# Designing a nanobody against a TIGR01244 family phosphatase

The target, a gammaproteobacterial TIGR01244 family phosphatase: MSNKINIFKISNDYSVAEQIFPEDLTEIKAAGFLAVICNRPDHEEFSQPTADAIADKCKKLGILFYHIPVLNMPIEDESIIKQHLIVKKSDGPVLAYCRSGQRSTVIWHAGLGNKLQIFDK

The starting nanobody, numbered sequentially like the target: QVQLVESGGGLVQAGGSLRLSCAASGRTSSTEAYGWFRQAQGKEREFVATILLSDGSTYYTNSVKGRFTISRDDATNTVYLQMNSLKPEDTAIYYCAAFAAEPSPKRNYNEINVYWGQGTQVTVSS

The predicted pose of the binder on its target:
Amino acid sequence: MSNKINIFKISNDYSVAEQIFPEDLTEIKAAGFLAVICNRPDHEEFSQPTADAIADKCKKLGILFYHIPVLNMPIEDESIIKQHLIVKKSDGPVLAYCRSGQRSTVIWHAGLGNKLQIFDK
Amino acid sequence: QVQLVESGGGLVQAGGSLRLSCAASGRTSSTEAYGWFRQAQGKEREFVATILLSDGSTYYTNSVKGRFTISRDDATNTVYLQMNSLKPEDTAIYYCAAFAAEPSPKRNYNEINVYWGQGTQVTVSS
Repeated sequence: MSNKINIFKISNDYSVAEQIFPEDLTEIKAAGFLAVICNRPDHEEFSQPTADAIADKCKKLGILFYHIPVLNMPIEDESIIKQHLIVKKSDGPVLAYCRSGQRSTVIWHAGLGNKLQIFDK
Repeated sequence: QVQLVESGGGLVQAGGSLRLSCAASGRTSSTEAYGWFRQAQGKEREFVATILLSDGSTYYTNSVKGRFTISRDDATNTVYLQMNSLKPEDTAIYYCAAFAAEPSPKRNYNEINVYWGQGTQVTVSS
């Protein structure tokens, strides 16, 4: 409540942030996000909330939650597809987070534009 | 609980064509996309093509540059990969995949589960 999270908007449908905490989710809901994607594996840092802890708060607030951990570069094709599916099916904006937001940014940009040929050039 | 059965693989000369089929059955109502992946000997499985059920959008890996076409027949719940102008480097086991949004049995959130077929071998001779 007292601390403002830094949300970086990439498009009308997709924004990224650094590590969020359960207490941030009330503000995230109020900002209109319908879904949250955690791109961070559990237990990267001992003080890190688990994906389950974030998911519990999302459930209470009616925010959909997905866990698509990105362990290493290059990002697996399956994960890229999953990330894009969630954004495409959402009826409102999606927030993705990892430690710094970088993996959540890269998975979005690595996806359909960089690794996948668009059907109609 | 999606089951996928591929067919249509085989041996073909370079420049030839094959059509792969993937029959999907079981609980398909949660499926959001179908895709084709391939794995050449000694390599990681790589993405080939996907079709999104929401709007019918299709996406392809760069190396199949307008040679391959993914399509789907709603009536038969069958996904196809038409492969034209085949090259020896297209030699691989081809896998059908289904991406399904399902509640997790162990977690407080939904998962995108990936279901795989058994694969069908495509061999392109020079």

All structures and outcomes came from computational prediction and may not reflect real binding.

## Mutant 1

The binder received tryptophan in place of Tyr59, leucine in place of Phe99, and phenylalanine in place of both Tyr109 and Ile112. Tyr59 had touched target Leu112, and Tyr109 target Phe65; Phe99 and Ile112 had packed against the target helix carrying Lys82.

Predicted recognition was far poorer than in the starting design, which remained the working design. No reliable pose emerged to explain why.

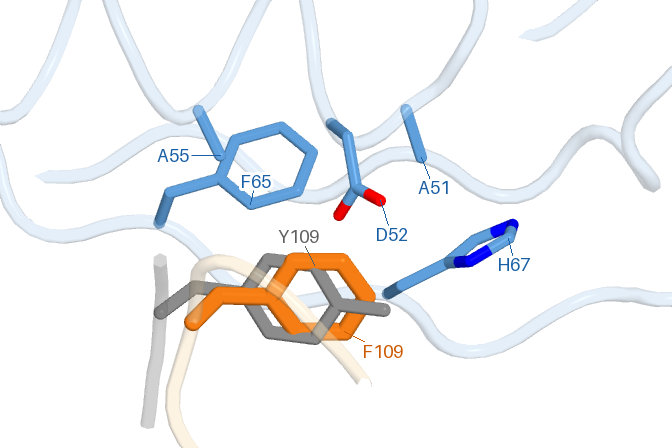
Phenylalanine (orange) in place of Tyr109 (gray), near target Ala55, Phe65 and His67 (blue). Only one of the repeated predictions is pictured each time, with dashes for its possible hydrogen bonds; the text counts only contacts that most of the models share.

## Mutant 2

This mutant carried isoleucine in place of Ala33 and histidine in place of Phe99. Both original residues had touched target Leu85.

Following these mutations, the binder was expected to bind far less tightly. It found no convincing pose; crowding at position 33 or added polarity at 99 may have spoiled the hydrophobic contact.

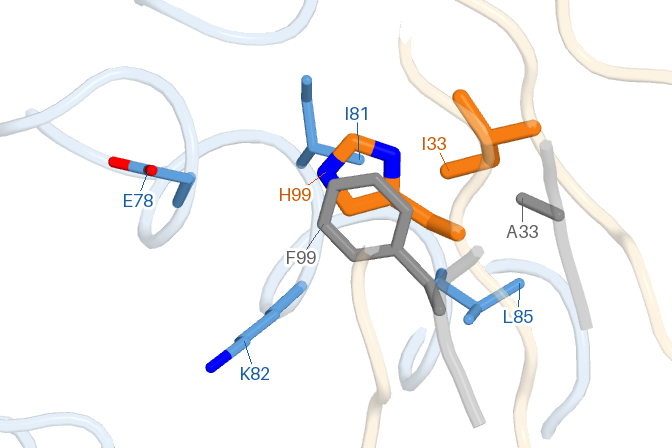
Histidine in place of Phe99 and isoleucine in place of Ala33, near target Ile81 and Leu85.

## Mutant 3

CDR2 received aspartate in place of Leu52, which had touched target Leu85 and Lys88. CDR3 received serine in place of Arg107, arginine in place of Tyr109 and glycine in place of Asn110. Arg107 had paired with target Asp52, Tyr109 had packed against Phe65, and Asn110 had grazed it.

The complex was predicted to be more stable, and this became the working design. The new aspartate formed a salt bridge with target Lys88, Arg109 took over the bridge to target Asp52, and Gly110 made a backbone hydrogen bond with Phe65. Better charge matching and strand pairing probably contributed.

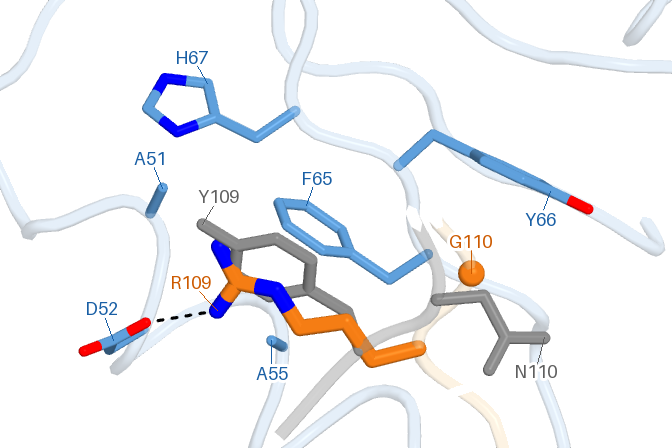
Arginine in place of Tyr109 and glycine in place of Asn110, near target Asp52 and Phe65.

## Mutant 4

The binder gained glutamate in place of Asp52, tyrosine in place of Ser57, methionine in place of Phe99 and glutamine in place of Ser107. Asp52 and Ser57 had engaged target Lys88, Phe99 had covered Ile81 and Leu85, and Ser107 had brushed Lys59.

Compared with the working design, these mutations produced looser predicted binding. Glu52 kept the salt bridge, but the pose shifted and framework Phe47 lost its backbone hydrogen bond to target Asp77. The longer side chains may have displaced the binder.

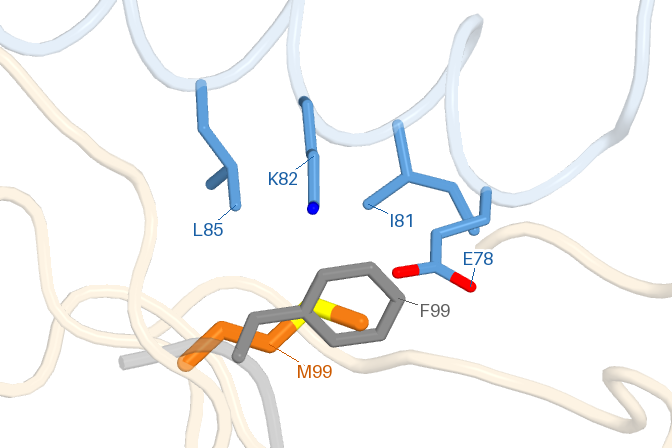
Methionine in place of Phe99, near target Ile81 and Leu85.

## Mutant 5

The mutations were serine in place of Asp55, a salt-bridge partner of target Lys88, and asparagine in place of Ile112, which had packed against target Lys82, Leu85 and Ile86.

With these, modelled binding weakened sharply. No dependable pose remained, plausibly because a charge pair and a hydrophobic contact were removed together.

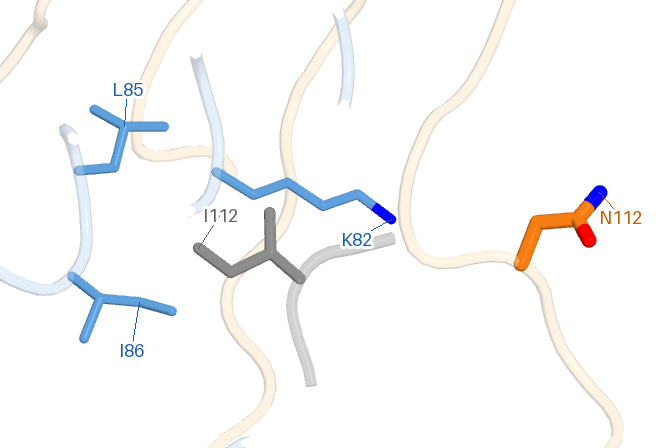
Asparagine in place of Ile112, overlaid on the earlier pose, near target Lys82, Leu85 and Ile86.

## Mutant 6

This mutant had phenylalanine in place of Thr50, glutamate in place of Asn108, lysine in place of Arg109 and proline in place of Glu111. The originals had contacted target Ile81, Lys59, Asp52 and, lightly, Tyr66, respectively.

Introducing these mutations lowered predicted binding. Phe50 reached target Leu85, but Lys109 made no bridge to target Asp52, and Gly110 lost its backbone bond. Those losses apparently outweighed the added packing.

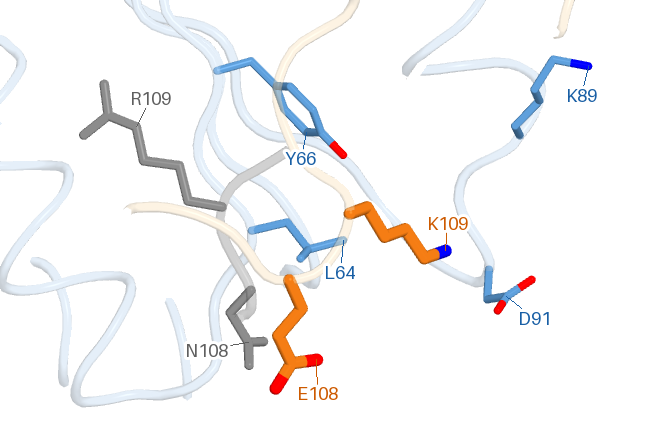
Lysine in place of Arg109 and glutamate in place of Asn108, with the old binder overlaid on the new pose, near target Leu64 and Tyr66.

## Mutant 7

The binder received histidine in place of Tyr59, which had hydrogen-bonded to target Lys88, and valine in place of Pro103, which had made no consistent contact.

Predicted recognition improved, and both mutations entered the working design. His59 had no steady partner here, while Val103 packed against target Leu64, a hydrophobic contact that may have helped.

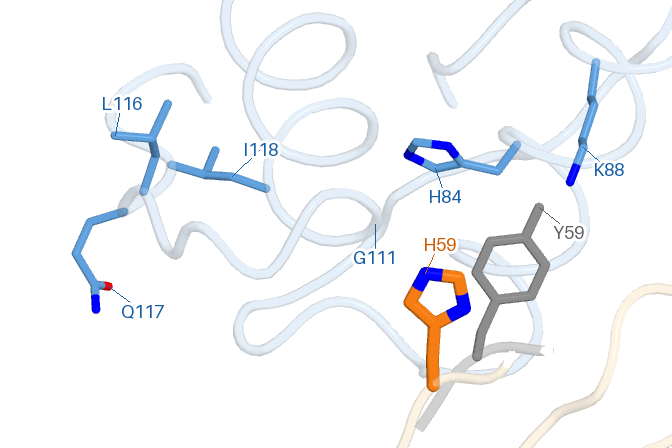
Histidine in place of Tyr59, near target Lys88, Gln117 and Ile118.

## Mutant 8

CDR3 received alanine in place of Ser107, which had brushed target Lys59, and glutamate in place of Gly110, whose backbone had paired with Phe65.

This binder was expected to bind less tightly. Glu110 kept the backbone bond and packed against target Leu64 and Tyr66, but Val103 lost Leu64, suggesting that the added side chain rearranged the loop.

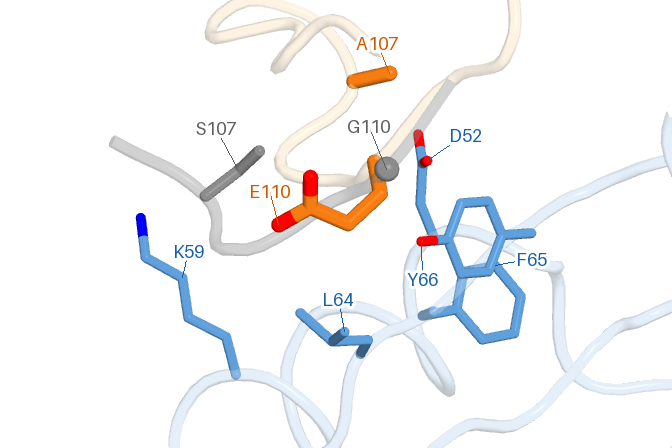
Glutamate in place of Gly110 and alanine in place of Ser107, near target Lys59, Leu64 and Phe65.

## Mutant 9

This mutant combined serine in place of Ala33, tyrosine in place of Asp55, glutamine in place of Ser57 and phenylalanine in place of Ile112. Ala33 had touched target Leu85, Asp55 and Ser57 had engaged Lys88, and Ile112 had touched Lys82 and Ile86.

The modelled complex was far less stable. Three positions kept their partners, but Tyr55 had none, making the lost salt bridge a likely contributor.

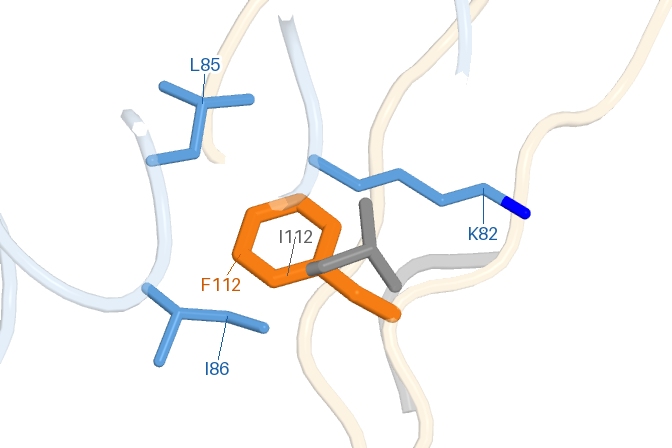
Phenylalanine in place of Ile112, near target Lys82, Leu85 and Ile86.

## Mutant 10

The binder carried asparagine in place of Glu32, which had paired with target Lys89, and again glutamine in place of Ser57, beside target Lys88.

These mutations produced roughly equivalent predicted binding and were not kept. Gln57 preserved the hydrogen bond, while Asn32 only grazed Lys89, so that salt bridge seemed dispensable.

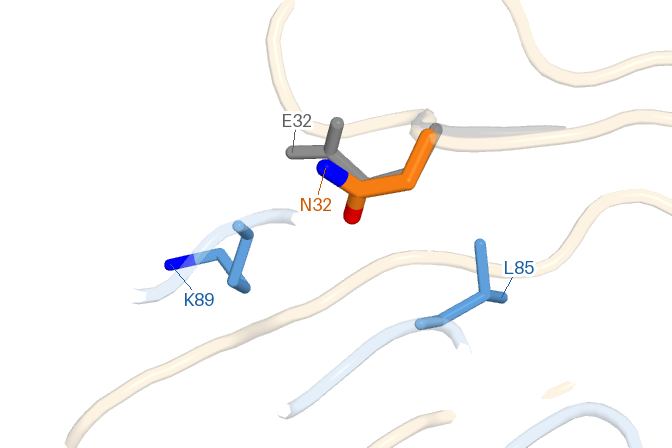
Asparagine in place of Glu32, near target Leu85 and Lys89.

## Mutant 11

CDR3 received leucine in place of Ala101 and tyrosine in place of Pro105. Neither original residue had consistently touched the target.

With these, predicted binding improved, and both joined the working design. Leu101 packed against target Tyr66 and Lys89, although Val103 lost its packing on Leu64. Tyr105 made no lasting contact, so leucine's greater reach was the likelier cause.

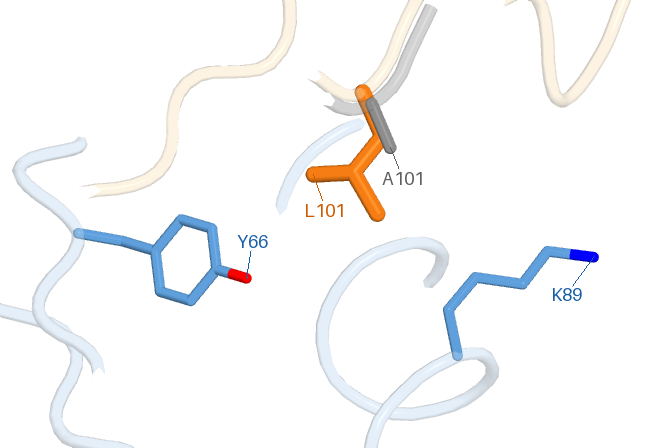
Leucine in place of Ala101, near target Tyr66 and Lys89.

## Mutant 12

The mutations were glycine in place of Asp55, tyrosine in place of Ser57, valine in place of Leu101 and aspartate in place of Gly110. The first two positions had engaged target Lys88, the third Tyr66 and Lys89, and the fourth Phe65.

Introducing them greatly lowered predicted binding. The salt bridge at 55, the hydrogen bonds at 57 and 110, and the packing at 101 all disappeared, and the losses probably added up.

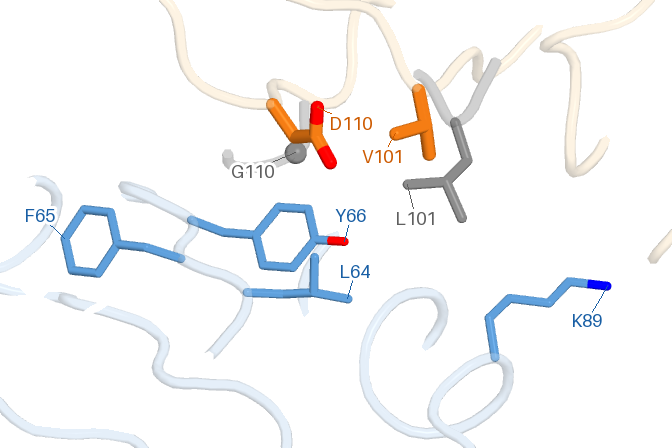
Aspartate in place of Gly110 and valine in place of Leu101, near target Phe65, Tyr66 and Lys89.

## Mutant 13

The binder received isoleucine in place of Ala33, aspartate in place of Thr50, valine in place of Phe99 and lysine in place of Val103. The first three had adjoined target Ile81 or Leu85; Val103 had grazed Leu64 and Tyr66.

Predicted recognition was far poorer, with no credible pose. Charges beside hydrophobic residues, or altered packing against Leu85, could have been responsible.

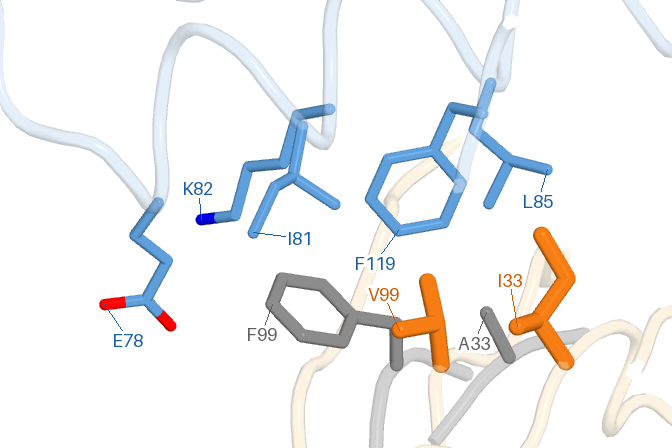
Valine in place of Phe99 and isoleucine in place of Ala33, near target Ile81 and Leu85.

## Mutant 14

This mutant had methionine in place of His59, which by now hydrogen-bonded to the backbone of target Gln117 and Ile118, and leucine in place of Glu111, which had brushed Tyr66.

It was expected to bind about as tightly as the working design and was not adopted. Met59 lost those bonds, suggesting they mattered little, though new packing between binder Ile112 and target Leu85 may have compensated.

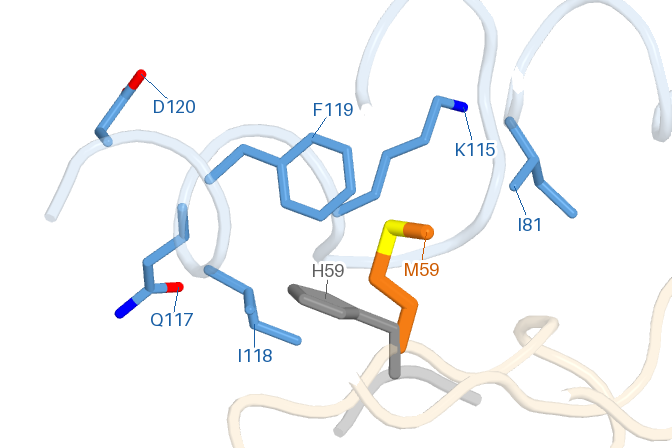
Methionine in place of His59, near target Gln117 and Ile118.

## Mutant 15

CDR3 received proline in place of Val103, which had grazed target Leu64 and Tyr66, and alanine in place of Arg109, which had paired with target Asp52.

The complex was predicted to be less stable. Ala109 packed against Leu64 and Tyr66 but could not form the salt bridge, and several binder contacts with target Lys89 vanished. As in mutant 6, losing the arginine probably contributed.

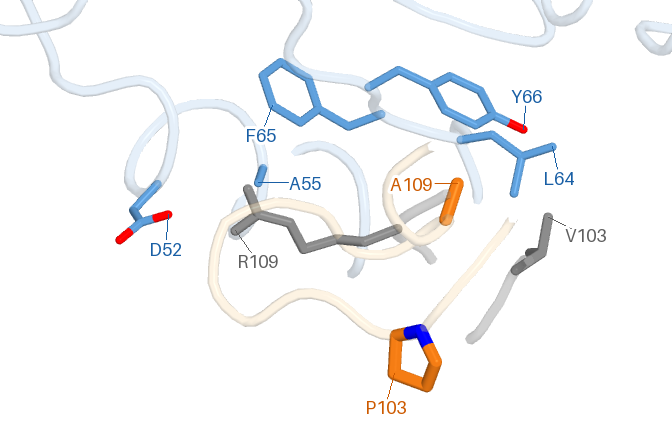
Alanine in place of Arg109 and proline in place of Val103, near target Asp52, Leu64 and Tyr66.

## What the predictions favored

The best design was mutant 11, which also carried the mutations of mutants 3 and 7 and was predicted to bind far better than the starting nanobody.

Its sequence: QVQLVESGGGLVQAGGSLRLSCAASGRTSSTEAYGWFRQAQGKEREFVATIDLSDGSTHYTNSVKGRFTISRDDATNTVYLQMNSLKPEDTAIYYCAAFALEVSYKSNRGEINVYWGQGTQVTVSS

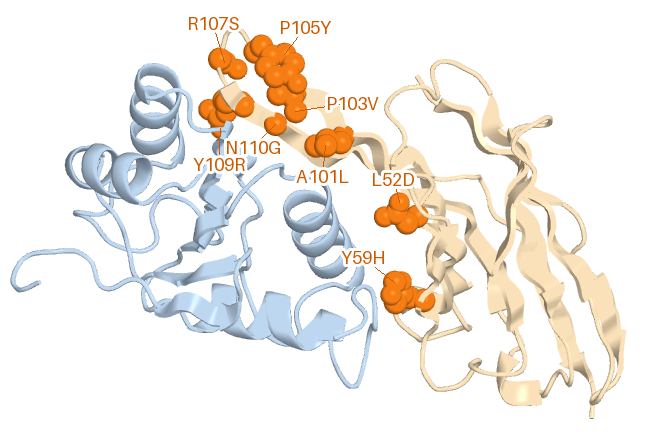
The final complex, with the target pale blue, the binder pale orange and mutated side chains as orange spheres.

The predictions favored hydrophobic cover for the target helix bearing Ile81, Leu85 and Ile86, supplied by binder Phe37, Phe47, Phe99, Ile112 and the small Ala33. Target Lys88 and Lys89 suited acidic and polar partners, notably binder Asp52 and Asp55. Along the target's Leu64–Tyr66 strand, the preferred CDR3 had leucine at 101, backbone pairing through Asn108 and Gly110, and arginine at 109 to reach target Asp52.

Binder positions 32 and 59 appeared more tolerant. Because mutations always came in groups, individual effects remained inferences, but the predictions consistently argued against replacing binder Ala33, Asp55, Phe99, Arg109 or Ile112, or putting an acidic side chain at 110.